Client: My target is an inositol monophosphatase family protein from Actinomycetes, possibly a single domain of it.

Target sequence: MDGTANLVSGLPLCGVSLGLIERGTAVLGVIDLPFLQERYRAADGEGAYCAGQRIAPSPKTQLHDAIVAIGDYAVGDSAAERNLQRLEITRLLAARALRVRMLGSAAIDLAWVAAGRLDASIALSNHPWDMAAGVAIAREAGARVMAADGRPHEVASASTVTAAPGLAKEVLNLLRDSLKVAR

Starting minibinder: MFKIKKGGRTFYASVEGPDEEAEKRLEELLEKIKKEVNDDMSAEEIADLAEGLIDRFSEFLYRIFLKKR

Predicted starting complex, target first:
């Protein structure tokens, strides 16, 4: 559901994602951001690019220097329960990160971590059609892509955490801490 | 939001923002990819095909965005 409210409301923060999964692995991704005039592309083994320029995640290693994106809060039935962890993650990011962003677009979050504009992104729920392209691009750029519990990210994963490689451990520690207090 | 399979390949596509015409066109884009992709194509060749099809789709989205403003 990420990005839906943006387009309907006239916010130019939305994207188009096309991903290819081969043998369970995201091997190709194209993300177009038509209202920002940006195009991201990656193919397995060939690196990741924006407008023909090679991209890479940020070199940051300290969470206190990081700009971290988080996905939208849940709405509708059971939103209060589903948001307990999301709100705790926000509280922890406010304490530990340089800035928090809620851009409303999974495509933008993943593309911008891959390009080093964001330092990490956290999505606690997702669908493969939203993530396959961005996962391919982020991995080819050199970012770490994981499930929220730190296990390797797979097509069936319910969560997607993407981070500059030097930040992955701190991001996972924050996610683990969020479960202790949200109870 | 669409999933299409051809051989050992699975394509996923989405557009952020519900619009019935946009969803219809995205489905048509995936069907065209399914017709044109073959086993001899590299990932790079498939990416070129996908980018060409996305260009027209993105122009359509841009025009929708202008109308809704």
């Amino acid at each position: 559901m990420d990005g839906t409210a943006n387009l309907v409301s006239g916010l130019p923060l939305c994207g188009v994602s096309l991903g290819l999964i081969e043998r369970g692995t995201a091997v190709l991704g194209v993300i177009d951001l038509p209202f920002l005039q940006e195009r991201y592309r990656a193919a397995d083994g060939e690196g990741a690019y924006c407008a023909g320029q090679r991209i890479a995640p940020s070199p940051k290693t300290q969470l206190h220097d990081a700009i971290v994106a988080i996905g939208d809060y849940a709405v509708g039935d059971s939103a209060a329960e589903r948001n307990l962890q999301r709100l705790e993650i926000t509280r922890l990011l406010a304490a530990r990160a340089l800035r928090v962003r809620m851009l409303g677009s999974a495509a933008i979050d993943l593309a911008w971590v891959a390009a080093g504009r964001l330092d990490a992104s956290i999505a606690l729920s997702n669908h493969p059609w939203d993530m396959a392209a961005g996962v391919a691009i982020a991995r080819e750029a050199g970012a770490r892509v994981m499930a929220a519990d730190g296990r390797p990210h797979e097509v069936a994963s319910a969560s997607t955490v993407t981070a500059a490689p030097g930040l992955a451990k701190e991001v996972l520690n924050l996610l683990r801490d969020s479960l202790k207090v949200a109870r | 939001m669409f999933k299409i399979k051809k051989g050992g390949r699975t394509f996923y596509a989405s557009v952020e923002g519900p619009d019935e015409e946009a969803e219809k066109r995205l489905e048509e884009l995936l069907e065209k990819i399914k017709k044109e992709v073959n086993d001899d194509m590299s990932a790079e060749e498939i990416a070129d095909l996908a980018e060409g099809l996305i260009d027209r789709f993105s122009e359509f989205l841009y025009r929708i965005f202008l109308k809704k403003r």

Where is the site?

Consultant: The binder's second strand pairs with target residues Ser17 to Ile21, and its second helix lies across the neighbouring sheet and loops. All structures and outcomes here are computed, not measured.

Client: Take the binder mutations Leu30Tyr, Ala43Val and Leu61Ala. Leu30 grazes target Leu18, Ala43 grazes target Leu28 and Ala43, and Leu61 rests on target Pro34. Tighter or looser binding?

Consultant: Looser, by prediction. Tyr30 makes no lasting contact, Val43 changes little, and Ala61 meets target Met1 and Phe35. No single culprit is identifiable.

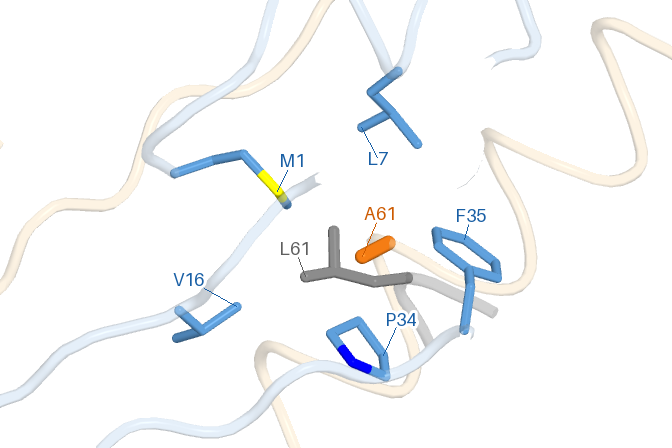
Leu61Ala near target Met1, Pro34 and Phe35, with the old side chain gray, the new one orange and target residues blue. These views use one predicted model apiece and draw its polar contacts as dashes; the text follows the consensus of the predictions, so the two can differ.

Client: Binder loop residue Glu16 hydrogen-bonds to target Gly15, Ser105, Ala106 and Ala107. Will the target be bound less tightly after Glu16Asp?

Consultant: No, more tightly in the model, so this becomes the current lead. Asp16 keeps the bonds to target Gly15 and Ser105 but loses the others. The shorter acid may fit this niche with less strain.

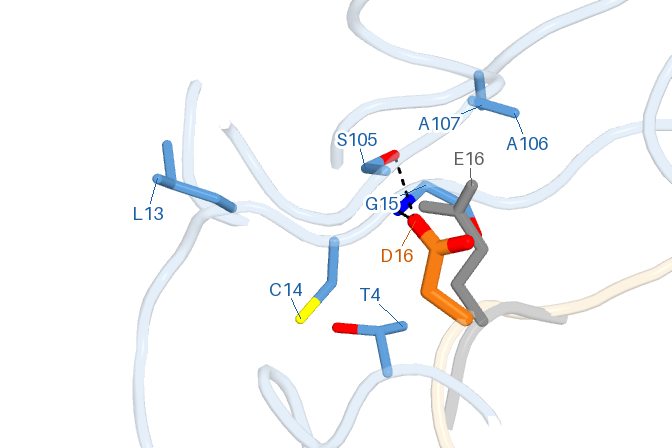
Glu16Asp near target Gly15, Ser105, Ala106 and Ala107.

Client: On the second helix, Glu51 forms salt bridges with target Arg39 and Arg41, and Asp55 with Arg39. Is Glu51Lys with Asp55Glu harmful or helpful?

Consultant: Very harmful to predicted binding. Glu55 keeps its bridge, while Lys51 merely lies against target Arg39. Reversing the charge beside the arginines is the likely cause.

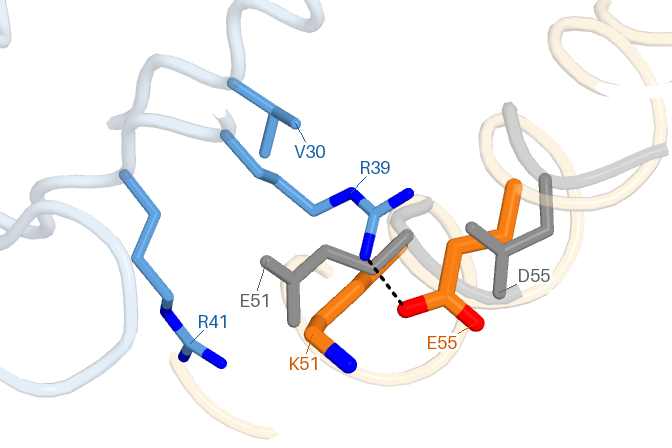
Glu51Lys and Asp55Glu near target Arg39 and Arg41.

Client: Binder Asn38 lies off the interface, and Ala47 touches target Leu28. Is the effect of Asn38Thr with Ala47Leu on affinity positive, negative or null?

Consultant: Positive, as computed, and both are kept. Thr38 stays clear, while Leu47 reaches target Leu28 and Arg41. Extra nonpolar burial may help, though neither mutation is tried alone.

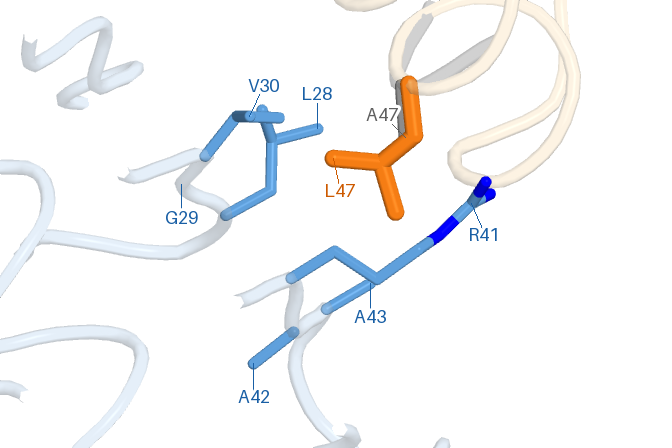
Ala47Leu near target Leu28 and Arg41.

Client: Binder Ala50 touches target Leu18, and Asp55 pairs with target Arg39. Should I expect Ala50Met with Asp55Lys to leave binding intact, or change it?

Consultant: Expect a change for the better; both join the current lead. Met50 spreads over target Leu18, Gly19, Leu28 and Val30. Covering that hydrophobic patch plausibly outweighs placing Lys55 beside the positive target Arg39.

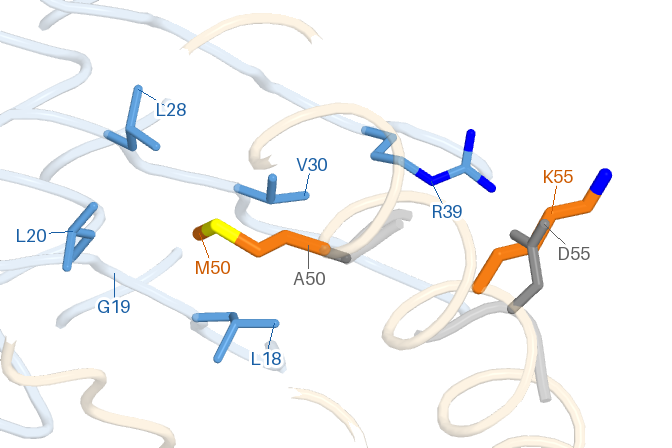
Ala50Met and Asp55Lys near target Leu18, Leu28, Val30 and Arg39.

Client: Binder loop residue Gly17 skims target Gly3, Thr4 and Leu7. Does Gly17Asn help or hurt?

Consultant: Neither, in the prediction, so it is set aside. Asn17 meets target Thr4 and Ala5, but binder Asp16 loses some packing, perhaps cancelling any gain.

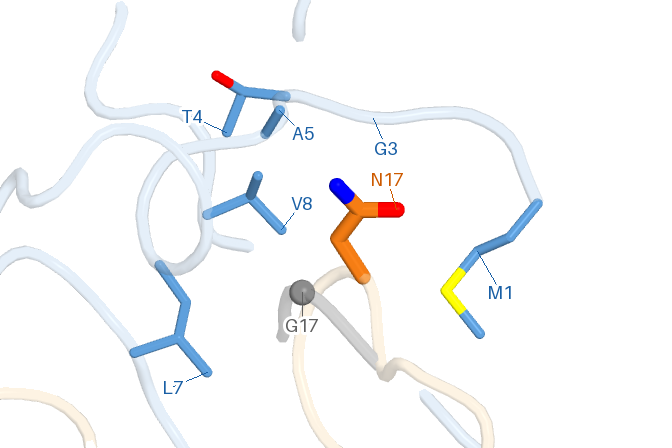
Gly17Asn near target Thr4 and Ala5.

Client: Binder Leu61 now only brushes target Leu7, Cys14, Val16, Pro34 and Phe35. Tighter or looser after Leu61Val?

Consultant: Neither, really, as modelled, and leucine stays. Val61 settles against target Phe35, apparently an even trade between hydrophobic side chains.

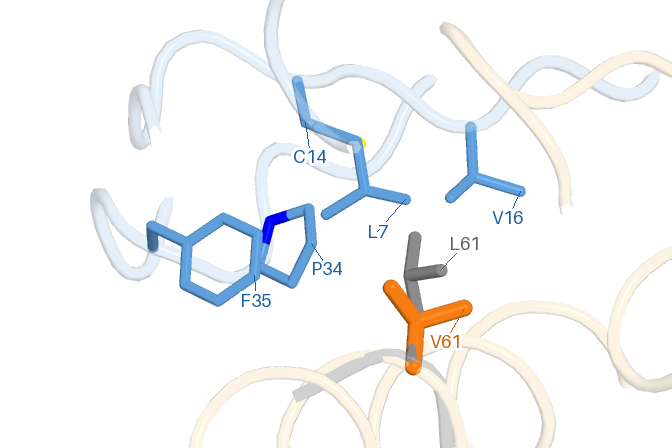
Leu61Val near target Leu7, Pro34 and Phe35.

Client: Binder Met50 covers the patch around target Leu18, and Phe65 contacts target Leu7, Gly10, Pro12 and Phe35. Is binding less tight after Met50Ala with Phe65Tyr?

Consultant: Yes, it is predicted to weaken, so both are dropped. Ala50 hardly reaches target Leu18 and Val30, and Tyr65 loses target Gly10 and Pro12. Either loss of packing could be responsible.

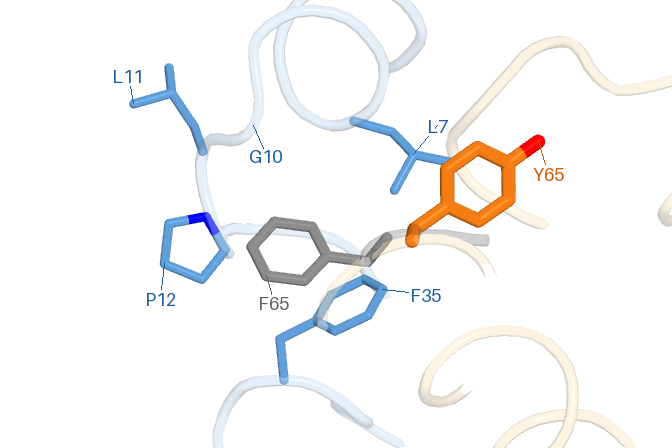
Phe65Tyr near target Leu7, Gly10, Pro12 and Phe35.

Client: Binder Asp48 bridges to target Arg41, and Leu61 sits loosely near target Phe35. Is Asp48Glu with Leu61Val harmful or helpful?

Consultant: Roughly neutral in the model; neither is kept. Val61 again meets target Phe35, and Glu48 loses the bridge, which therefore seems dispensable.

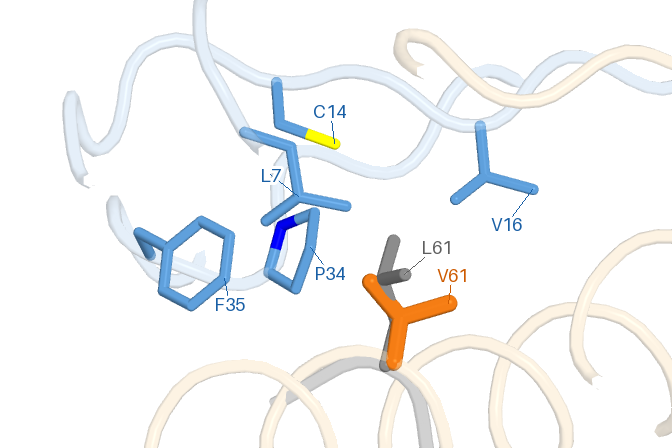
Leu61Val near target Val16, Pro34 and Phe35.

Client: Ala22, on the binder's first helix, has no regular partner on the target. Is the effect of Ala22Ser positive, negative or null?

Consultant: Null, by prediction, and alanine stays. Serine is also out of contact, which probably explains it.

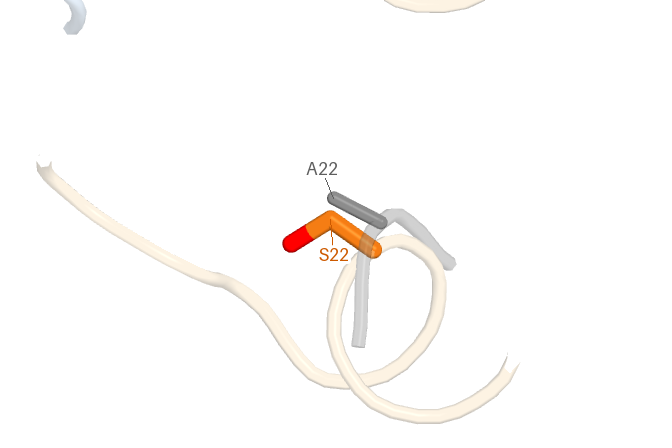
Ala22Ser, with no target residue close enough to draw.

Client: Binder Asp16 bonds to target Gly15 and Ser105, Asp48 pairs with target Arg41, and Ile54 lies on target Val16, Ser17, Val30 and Asp32. Should Asp16Thr, Asp48Gln and Ile54Tyr leave binding intact?

Consultant: Expect a large change for the worse. Thr16 loses target Ser105, and Gln48 loses its bridge. Tyr54 bonds to the backbone of target Val16, but binder Glu51 loses its bridge to target Arg39. Since Asp48Glu is tolerated, I suspect the missing acid at 16 or the bulky ring at 54.

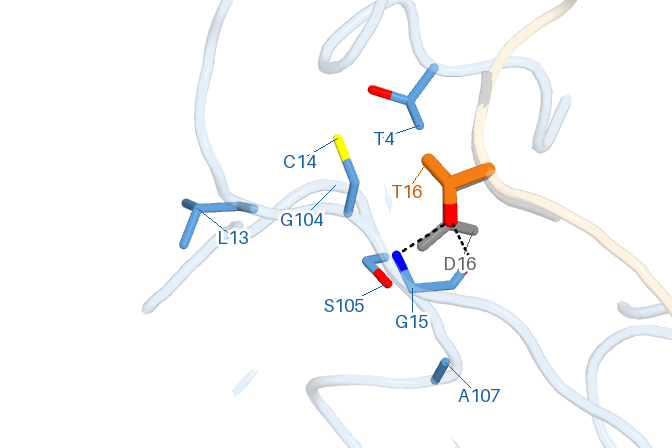
Asp16Thr near target Cys14, Gly15 and Ser105.

Client: Binder Glu44 bridges to target Arg41, and Phe65 nestles among target Leu7, Gly10, Pro12 and Phe35. Does Glu44Gly with Phe65Trp help or hurt?

Consultant: Neither, as computed, so the current lead stands. Gly44 gives up the bridge and Trp65 keeps the same partners, suggesting an optional charge and room for a larger ring.

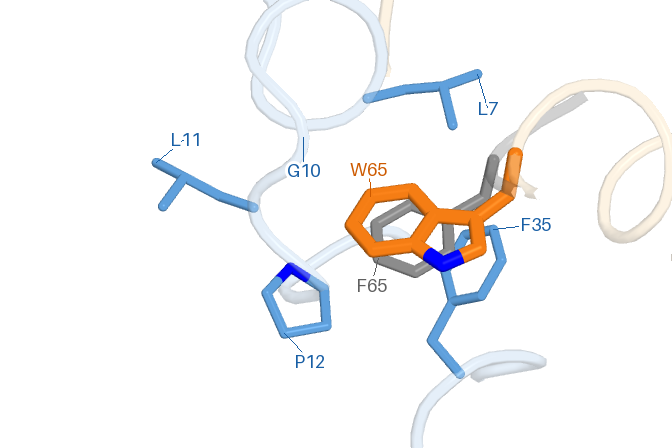
Phe65Trp near target Leu7, Gly10, Pro12 and Phe35.

Client: Binder Met1 leans on target Trp129, Gly17 skims the target around Thr4, and Phe60 makes no lasting contact. Tighter or looser after Met1Gly, Gly17Asn and Phe60Trp?

Consultant: Tighter, by prediction, and all three carry forward. Asn17 hydrogen-bonds to the backbone of target Thr4, Gly1 hardly reaches target Trp129, and Trp60 stays off the interface. Gly17Asn alone is neutral, so its companions presumably contribute, though the contacts don't show how.

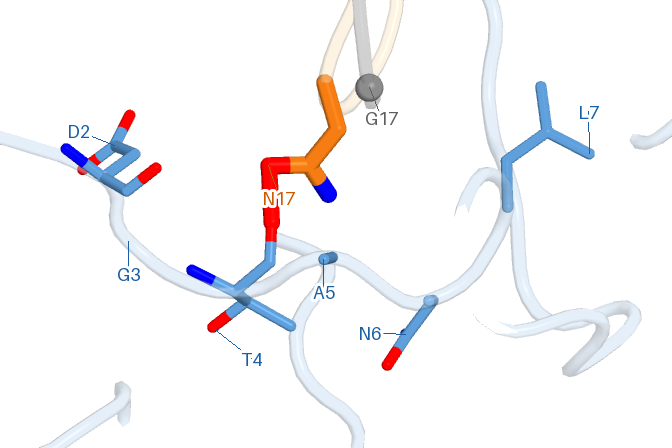
Gly17Asn near target Thr4 and Ala5.

Client: Binder Leu29 touches target Leu18, and Leu61 now touches target Leu7. Is the target held less tightly after Leu29Met with Leu61Val?

Consultant: No, about equally tightly in the model; neither is adopted. Met29 keeps target Leu18 and Val61 shifts to target Phe35, so the hydrophobic cover seems comparable.

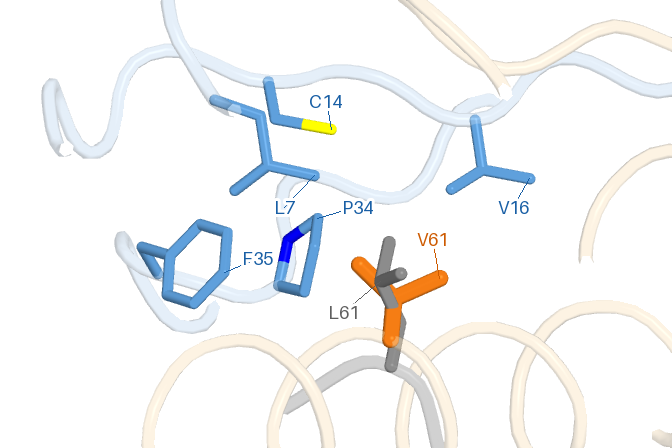
Leu61Val near target Leu7 and Phe35.

Client: Binder Arg9 lies on target Leu20 and bridges to target Glu22. Binder Tyr62 and Phe65 both contact target Phe35. Are Arg9Tyr, Tyr62Val and Phe65Trp harmful or helpful together?

Consultant: Roughly neutral for predicted binding, and none is kept. Tyr9 retains the packing without the bridge, Val62 adds target Pro34, and Trp65 keeps the phenylalanine's partners. Preserved packing may be enough here.

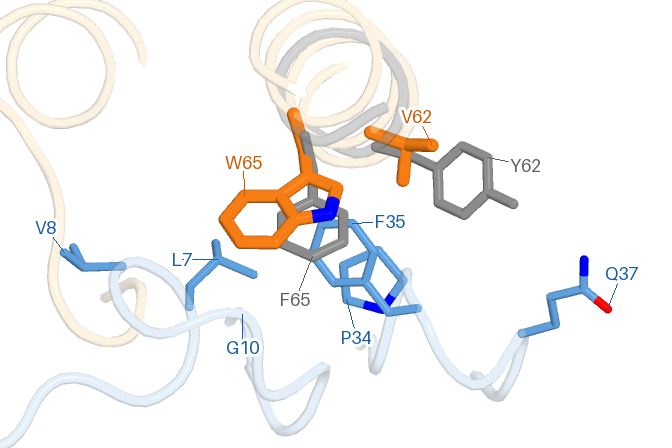
Phe65Trp and Tyr62Val near target Leu7, Pro34 and Phe35.

Client: Binder Lys55 lies against target Arg39. Is the effect of Lys55Arg positive, negative or null?

Consultant: Null, as modelled, so lysine stays. Arg55 has the same charge and the same neighbour, so little change makes sense.

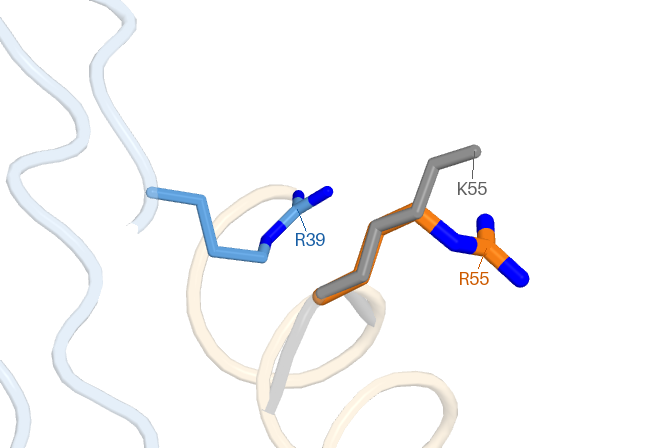
Lys55Arg beside target Arg39.

Client: Which design comes out best overall?

Consultant: The one carrying Met1Gly, Glu16Asp, Gly17Asn, Asn38Thr, Ala47Leu, Ala50Met, Asp55Lys and Phe60Trp. It is predicted to bind far better than the start, with a confidently modelled interface.

Final sequence: GFKIKKGGRTFYASVDNPDEEAEKRLEELLEKIKKEVTDDMSAEEILDLMEGLIKRFSEWLYRIFLKKR

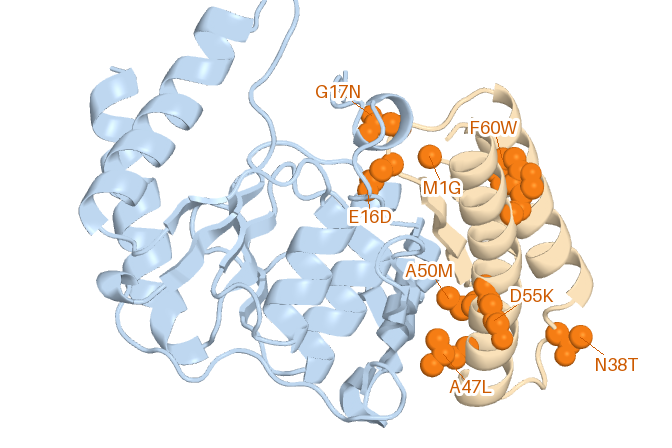
The final complex, with the target pale blue, the binder pale orange and side chains that differ from the start as orange spheres.

Client: What does this target want from a binder?

Consultant: The predictions favor keeping the strand pairing through binder Thr10, Tyr12 and Ser14, with Tyr12 against target Trp129, though no variant alters these. They favor a short acid at binder position 16 for target Gly15 and Ser105, and Glu51 facing target Arg39 and Arg41. Nonpolar side chains at binder 47, 50 and 54, namely leucine, methionine and isoleucine, suit the sheet around target Leu18, Leu28 and Val30. Near target Phe35, binder 61 accepts leucine or valine, and 65 phenylalanine or tryptophan. Salt bridges from binder 9, 44, 48 and 55 appear optional.

The predictions argue most against lysine at binder 51, and against threonine at 16 with tyrosine at 54. Alanine at 50 or 61 and tyrosine at 65 also warrant caution. All of these come from combined mutations, so individual blame remains an inference.